A site that mixes exposed aromatic rings with acidic and polar side chains asks a binder to cover nonpolar surface while finding partners for the groups it takes out of water. The minor capsid protein from Ligilactobacillus poses this problem for a 68-residue minibinder of three helices. All structures and changes in binding described here are computed rather than measured.

The target sequence is MIDLEERLQEAITSANLDLPTELYSGYLSGLDTPELRLMLLPGSQTIEEDMVGNKTRQFLAEVRMRDDDESRIQDTLYKIASFLDSEAFNLQSGNSSFTFTDLTITDFPHLIYADEGGKLIYTLDFSLTVDTYANGKD

The starting binder is SYPPLTLEQFRILIRYLVENEGMSSQEAFQYAFKVMLERRRGRNYDEEFMEEAERRLQAALAAAEAAQ

Predicted complex (target, then binder):
């Protein structure tokens, strides 16, 4: 019961970034513009594990934005990326399920979809490294 | 290390790269985003990239000033 995605969504939403729409978790519905979604990808990579089962784990995450105004997408993803990459960025679990260690923006955000109706989707991809504990809450 | 690239500088750089250097909007955005990341990497930044990036940013700011 790791609450990493929930804390990440709350952190971005609470950062006063003047986002053009609400950030929700999940997949883009394709029904609205602008539409902004956060998803923590299923699975994680265990980087280290100690003798009692404490782990350092890496999660992959994405923020995707759908809009017909490309400048608004680029401005929005720049603002989110700047917040995520800031020295002050931190996440704190609400149920002691993880300790946040690091966030890395590893790929340049880029266009992944364009249609004849002028709708565009960009993705911002990053990783989060956390510690989890063998006797911690799931 | 370099100071953060402001949103306005980011917009100005993209416009310059599209209008004056023939990049697509997507290419210009990726370039400007790389500039943002490299400016925050401390000693790990690519010096040749950053020298060119600072030259382009200065040119972009000059072009924006001239267009007002």
């Amino acid at each position: 019961m790791i609450d990493l995605e929930e804390r990440l969504q709350e952190a971005i939403t609470s950062a006063n970034l003047d986002l053009p729409t609400e950030l929700y978790s999940g997949y883009l519905s394709g029904l609205d513009t602008p539409e902004l979604r956060l998803m923590l990808l299923p699975g994680s990579q265990t980087i280290e594990e100690d003798m009692v089962g404490n782990k350092t784990r890496q999660f992959l995450a994405e923020v995707r934005m759908r809009d017909d105004d490309e400048s608004r997408i680029q401005d929005t993803l720049y603002k989110i990326a700047s917040f995520l990459d800031s020295e002050a960025f931190n996440l704190q679990s609400g149920n002691s399920s993880f300790t946040f260690t690091d966030l890395t923006i590893t790929d340049f955000p880029h266009l992944i979809y364009a249609d004849e109706g002028g709708k565009l989707i960009y993705t911002l991809d990053f990783s989060l490294t956390v510690d989890t504990y063998a006797n911690g809450k799931d | 290390s370099y100071p953060p690239l402001t949103l306005e500088q980011f917009r100005i750089l993209i416009r310059y790269l599209v209008e004056n250097e023939g990049m697509s909007s997507q290419e210009a955005f990726q370039y400007a985003f790389k500039v943002m990341l490299e400016r925050r990497r401390g000693r790990n930044y690519d010096e040749e990239f950053m020298e060119e990036a600072e030259r382009r940013l200065q040119a972009a700011l000059a072009a924006a000033e001239a267009a007002q």

The first step, R56L+E65A, alters two residues in binder helix 3 that have no lasting contact with the target. For this pair, predicted binding is much higher, and the variant becomes the working design. Neither new residue reaches the target, but binder L7 gains a backbone hydrogen bond to target Y78, while binder F10 and F29 settle against target Q74 and L77, respectively. The effect is presumably indirect.

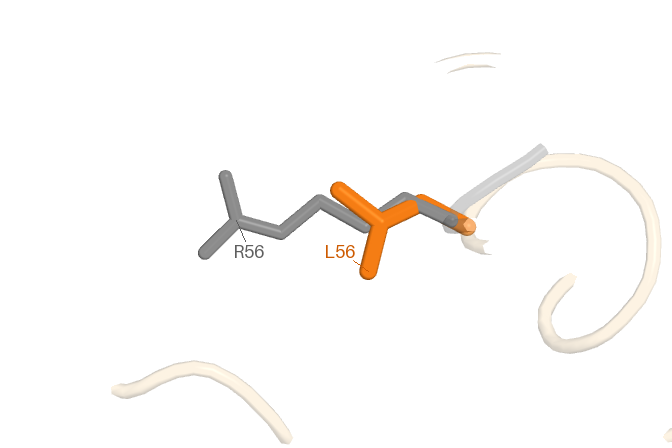
R56L is shown with the old side chain gray and the new one orange; target residues, blue in close-ups, are too distant to appear. The close-ups each come from a single predicted structure, whose polar contacts are dashed; only those that persist from model to model count as bonds in the text.

F33W+L37F enlarges two helix 2 residues: F33 lies against target A81, I105, F108 and P109, and L37 against target D85, I105 and F108. Once both are introduced, the binder is predicted to be far weaker. No reliable bound arrangement emerges, possibly because the larger rings crowd this patch.

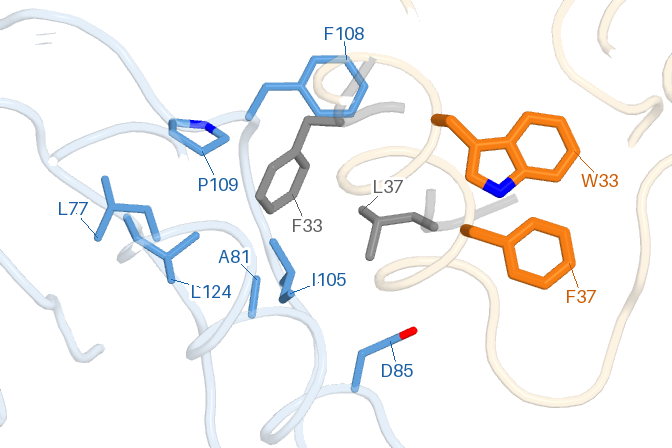
F33W+L37F is shown with target A81, I105, F108 and P109.

F33D+L37I places a carboxylate and a β-branched residue at the same positions. If it is introduced, the computed verdict is severe impairment. The binder has no dependable placement, and burying a charge among nonpolar groups is a likely cost.

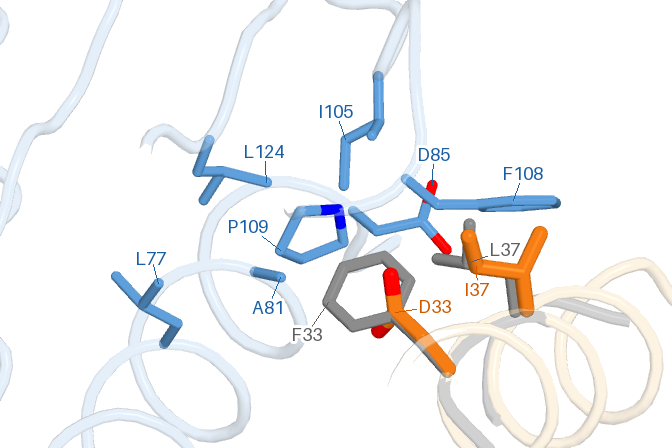
F33D+L37I is shown with target A81, I105, F108 and P109.

T6G+L7K+K34Y+R40Y spans the interface. Binder T6 grazes target Y78, L7 contacts target D75, Y78 and K79, K34 rests on target F108, and loop residue R40 bonds to target S82 and D85. When these mutations are modeled, the complex is greatly destabilized. Its geometry is uncertain, though losing the leucine's packing or the arginine's salt bridge could contribute.

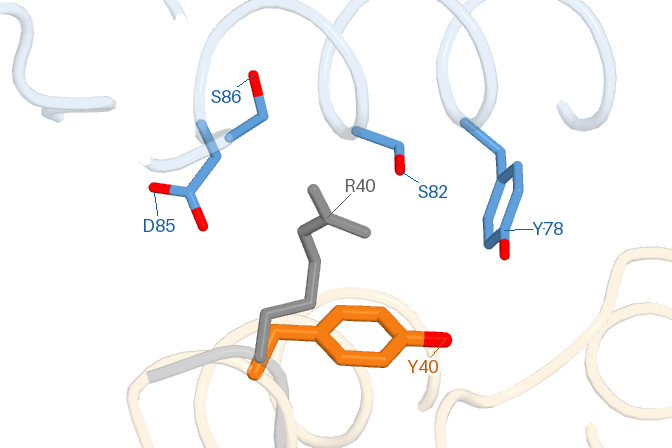
R40Y is shown with target Y78, S82, D85 and S86.

T6S+A64N changes the loop residue that grazes target Y78 and a helix 3 residue outside the interface. For this pair, predicted binding is higher, and both mutations are carried forward. Serine brushes the same ring and asparagine finds no partner, so the contacts leave the gain unexplained.

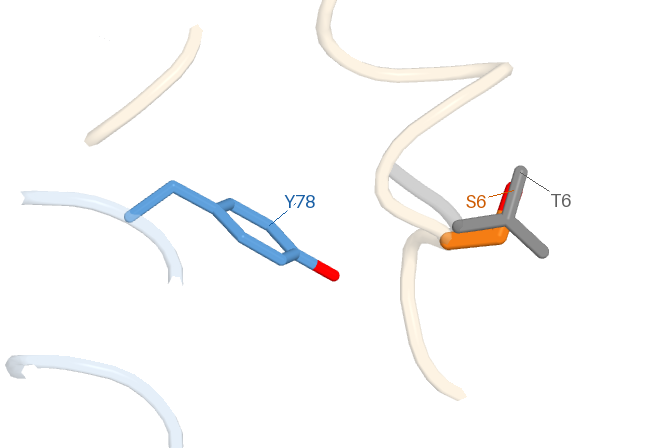
T6S is shown beside target Y78.

R40K+L61E replaces the arginine that hydrogen-bonds to target S82 and pairs with target D85, along with a noncontacting helix 3 leucine. Once it is introduced, the binder becomes weaker in the prediction. Lysine keeps the hydrogen bonds but loses the packing and salt bridge with target D85, suggesting that arginine's longer, forked group serves both partners better.

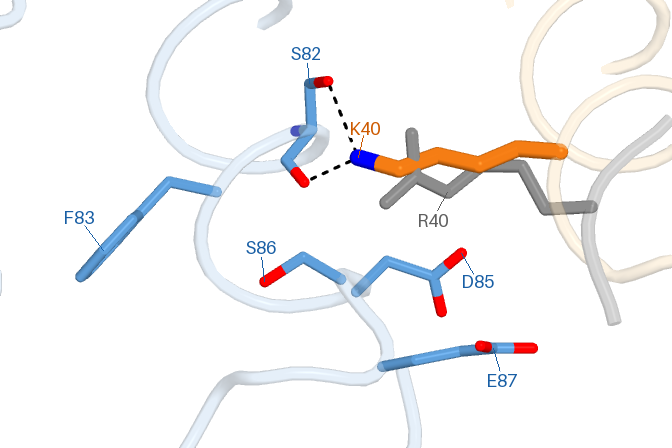
R40K is shown with target S82, F83 and D85.

In L5V+R11K+F33Y+K34Y, the outgoing L5 bonds through its backbone to target Y78, R11 pairs with target D75, and F33 and K34 share target F108, with F33 also reaching target L124 and its neighbors. If the set is introduced, the predicted verdict is heavy impairment. No trustworthy complex results. A buried hydroxyl at binder position 33 is one possible cause among several.

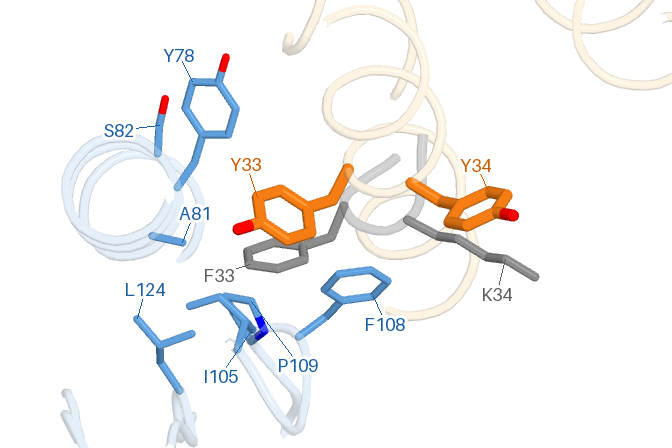
F33Y+K34Y is shown with target A81, F108, P109 and L124.

R15K+R40K exchanges two arginines, one in helix 1 without a target partner and the other spanning target S82 and D85. When the pair is modeled, the complex is strongly destabilized. Here K40 retains both partners and binder M36 gains target A81, but binder L7 loses its hydrogen bond to target Y78 and F29 leaves target L77. Lysine may seat the binder differently, since a missing salt bridge cannot explain this result.

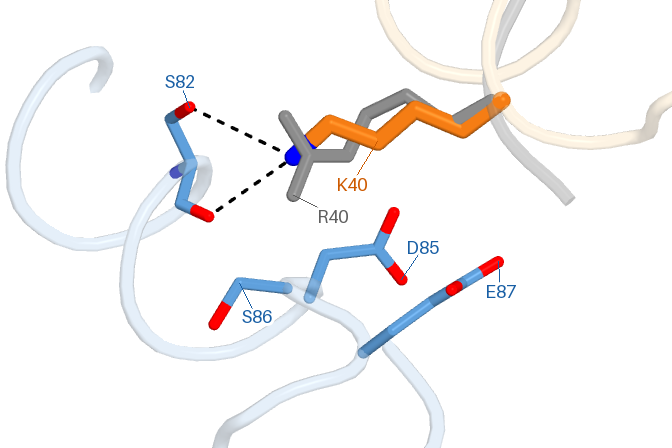
R40K is shown with target S82, D85, S86 and E87.

R15K+R41Q+M50N+L61E alters residues in helix 1, a loop and helix 3, none in sustained contact with the target. For this combination, computed binding is higher, and it becomes the working design. Binder Q41 now lies against target E87 and binder R43 pairs with target D85, although R40 loses one hydrogen bond to target S82. The added charge pair may help. R15K and L61E are both tolerated here, which points to R40K as the earlier liability.

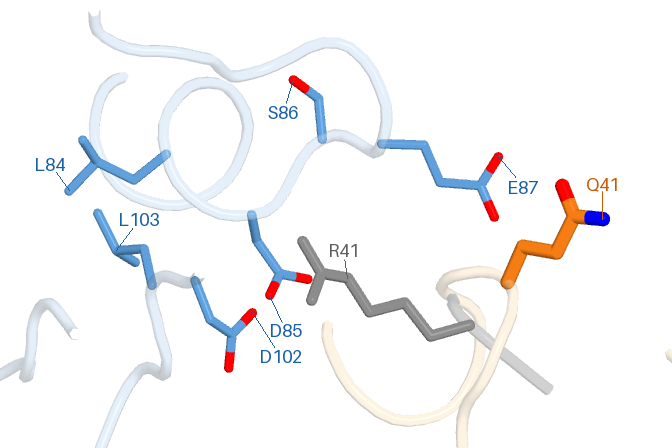
R41Q is shown with target D85, S86 and E87.

L5K+R40V changes two loop residues, the first bonded to target Y78 and the second to target S82 and D85. Once it is introduced, the binder is expected to be much weaker. Neither replacement holds the target, and helix 1 loses contacts with target Q74 and Y78. New contacts from binder S6, F33 and R43 apparently cannot compensate, and valine lacks the reach and charge of arginine.

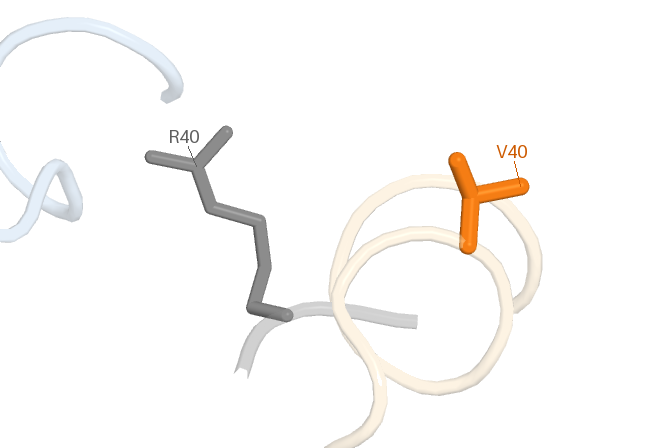
R40V is shown with no target residue near enough to draw.

I14F+F29K alters helix 1 residue I14, which touches target Q74, and helix 2 residue F29, which sits among target Q74, L77, P109 and Y122. If it is introduced, the modeled verdict is major impairment. The binder cannot be placed with confidence, plausibly because a charged amine suits this largely nonpolar pocket poorly.

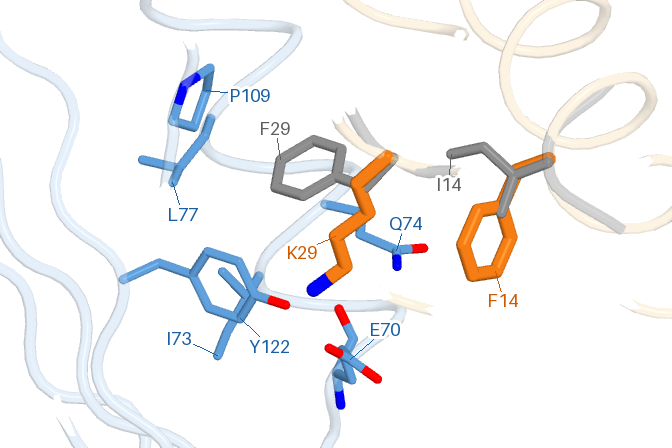
I14F+F29K is shown with target Q74, L77, P109 and Y122.

S6V+R43A replaces the serine that skims target Y78 and the loop arginine paired with target D85. When it is modeled, the complex is markedly destabilized. V6 gains a backbone hydrogen bond to target Y78, but the salt bridge disappears, as does the packing of binder I14 on target Q74 and F29 on target L77. The lost charge pair is a reasonable suspect, though it is not tested alone.

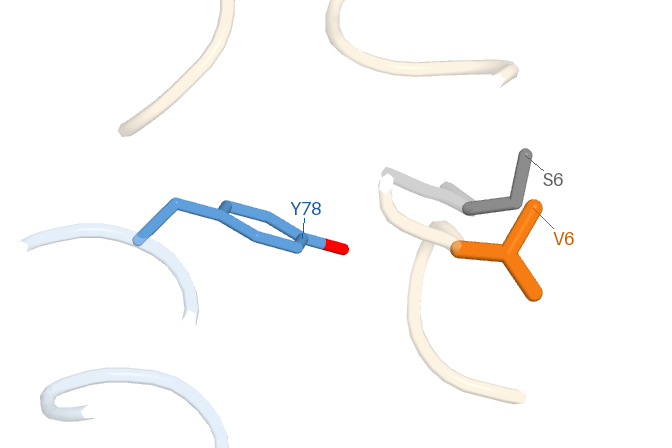
S6V is shown beside target Y78.

E38Y+Q41R changes a noncontacting helix 2 glutamate and the glutamine resting on target E87. For this pair, predicted binding is lower. Y38 finds no partner, and R41 only brushes target D85. Binder R40 regains a hydrogen bond to target S82, but I14 leaves target Q74 and R43 loses its salt bridge, which may account for the decline.

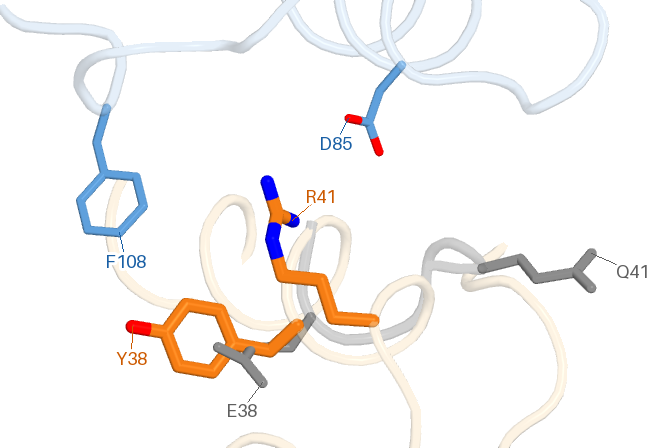
E38Y+Q41R is shown with target D85 and F108.

F29E+R40Q removes the ring lodged against target L77, P109 and Y122 and the charge facing target D85. Once it is introduced, the binder becomes far weaker by computation. No convincing arrangement is found, consistent with a carboxylate entering a nonpolar pocket while a salt bridge is lost.

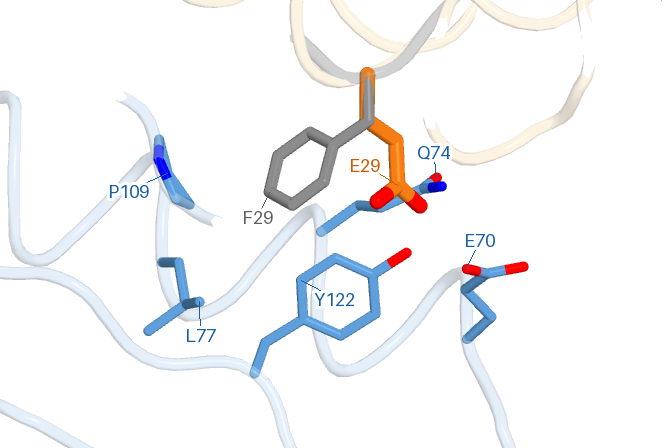
F29E is shown with target Q74, L77, P109 and Y122.

L5S+L7Q+I14E+Q26T replaces three aliphatic residues lying along target Q74, D75 and Y78, and a helix 2 glutamine touching target L111. If it is introduced, the expected verdict is severe impairment. The bound geometry is unresolved, perhaps because the face of helix 1 becomes too polar to pack.

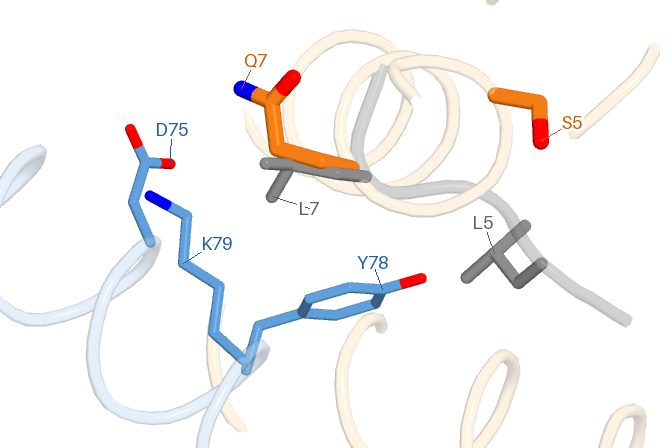
L5S+L7Q is shown with target D75, Y78 and K79.

F10Y+F29W modifies two rings: F10 in helix 1 meets target Q74 and Y78, and F29 occupies the pocket beside target L77. When the pair is modeled, the complex is greatly destabilized. With no reliable structure the cause is uncertain, but an added hydroxyl or a larger ring may not fit.

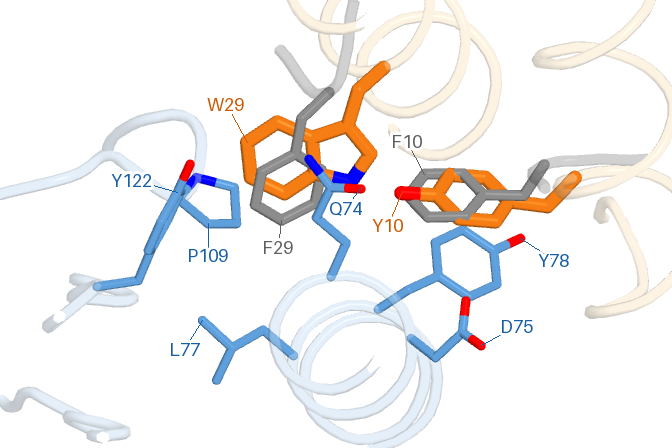
F10Y+F29W is shown with target Q74, L77, Y78 and Y122.

Q41R+L56R restores two original arginines, replacing the glutamine against target E87 and a helix 3 leucine away from the interface. For this pair, predicted binding is about steady, and the working design is retained. R41 merely grazes target D85, and R56 has no target partner. Unless their effects cancel, neither Q41 nor L56 is essential, and E38Y becomes the likelier cause of the decline with E38Y+Q41R.

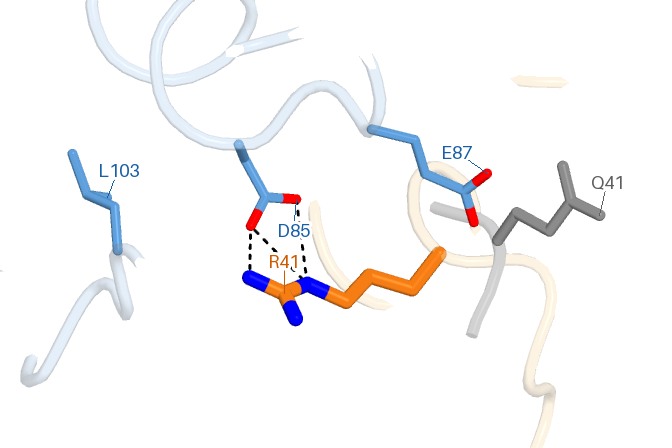
Q41R is shown with target D85, E87 and L103.

The best design overall carries T6S+R15K+R41Q+M50N+R56L+L61E+A64N+E65A and is predicted to bind far better than the starting binder. Its sequence is SYPPLSLEQFRILIKYLVENEGMSSQEAFQYAFKVMLERRQGRNYDEEFNEEAERLLQAAEAANAAAQ

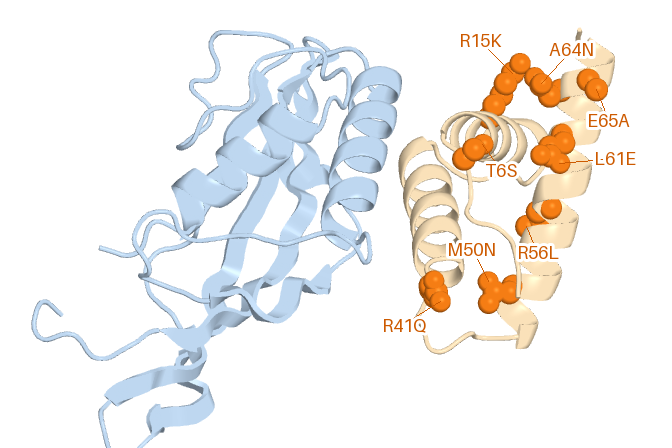
The final complex is shown with the target pale blue, the binder pale orange and the mutated side chains as orange spheres.

The predictions favor a closely fitted nonpolar center. Binder F29 sits against target L77, P109 and Y122, binder F33 and L37 cover the patch around target F108, and binder L7, F10 and I14 follow the target helix bearing Q74 and Y78. Around this center, the best model keeps hydrogen bonds from binder S25 to target E70 and Q74 and from binder Q30 to the backbone of target P109. Arginines meet the acids, with binder R11 facing target D75 and binder R40 and R43 facing target D85.

Variants that add charge, polarity or bulk to the center, or that replace R40 even with lysine, are all predicted to bind worse, although each carries several mutations and blame cannot be assigned exactly. The predictions therefore favor preserving the phenylalanines, aliphatic residues and paired arginines of the interface, and seeking gains at its margins and beyond.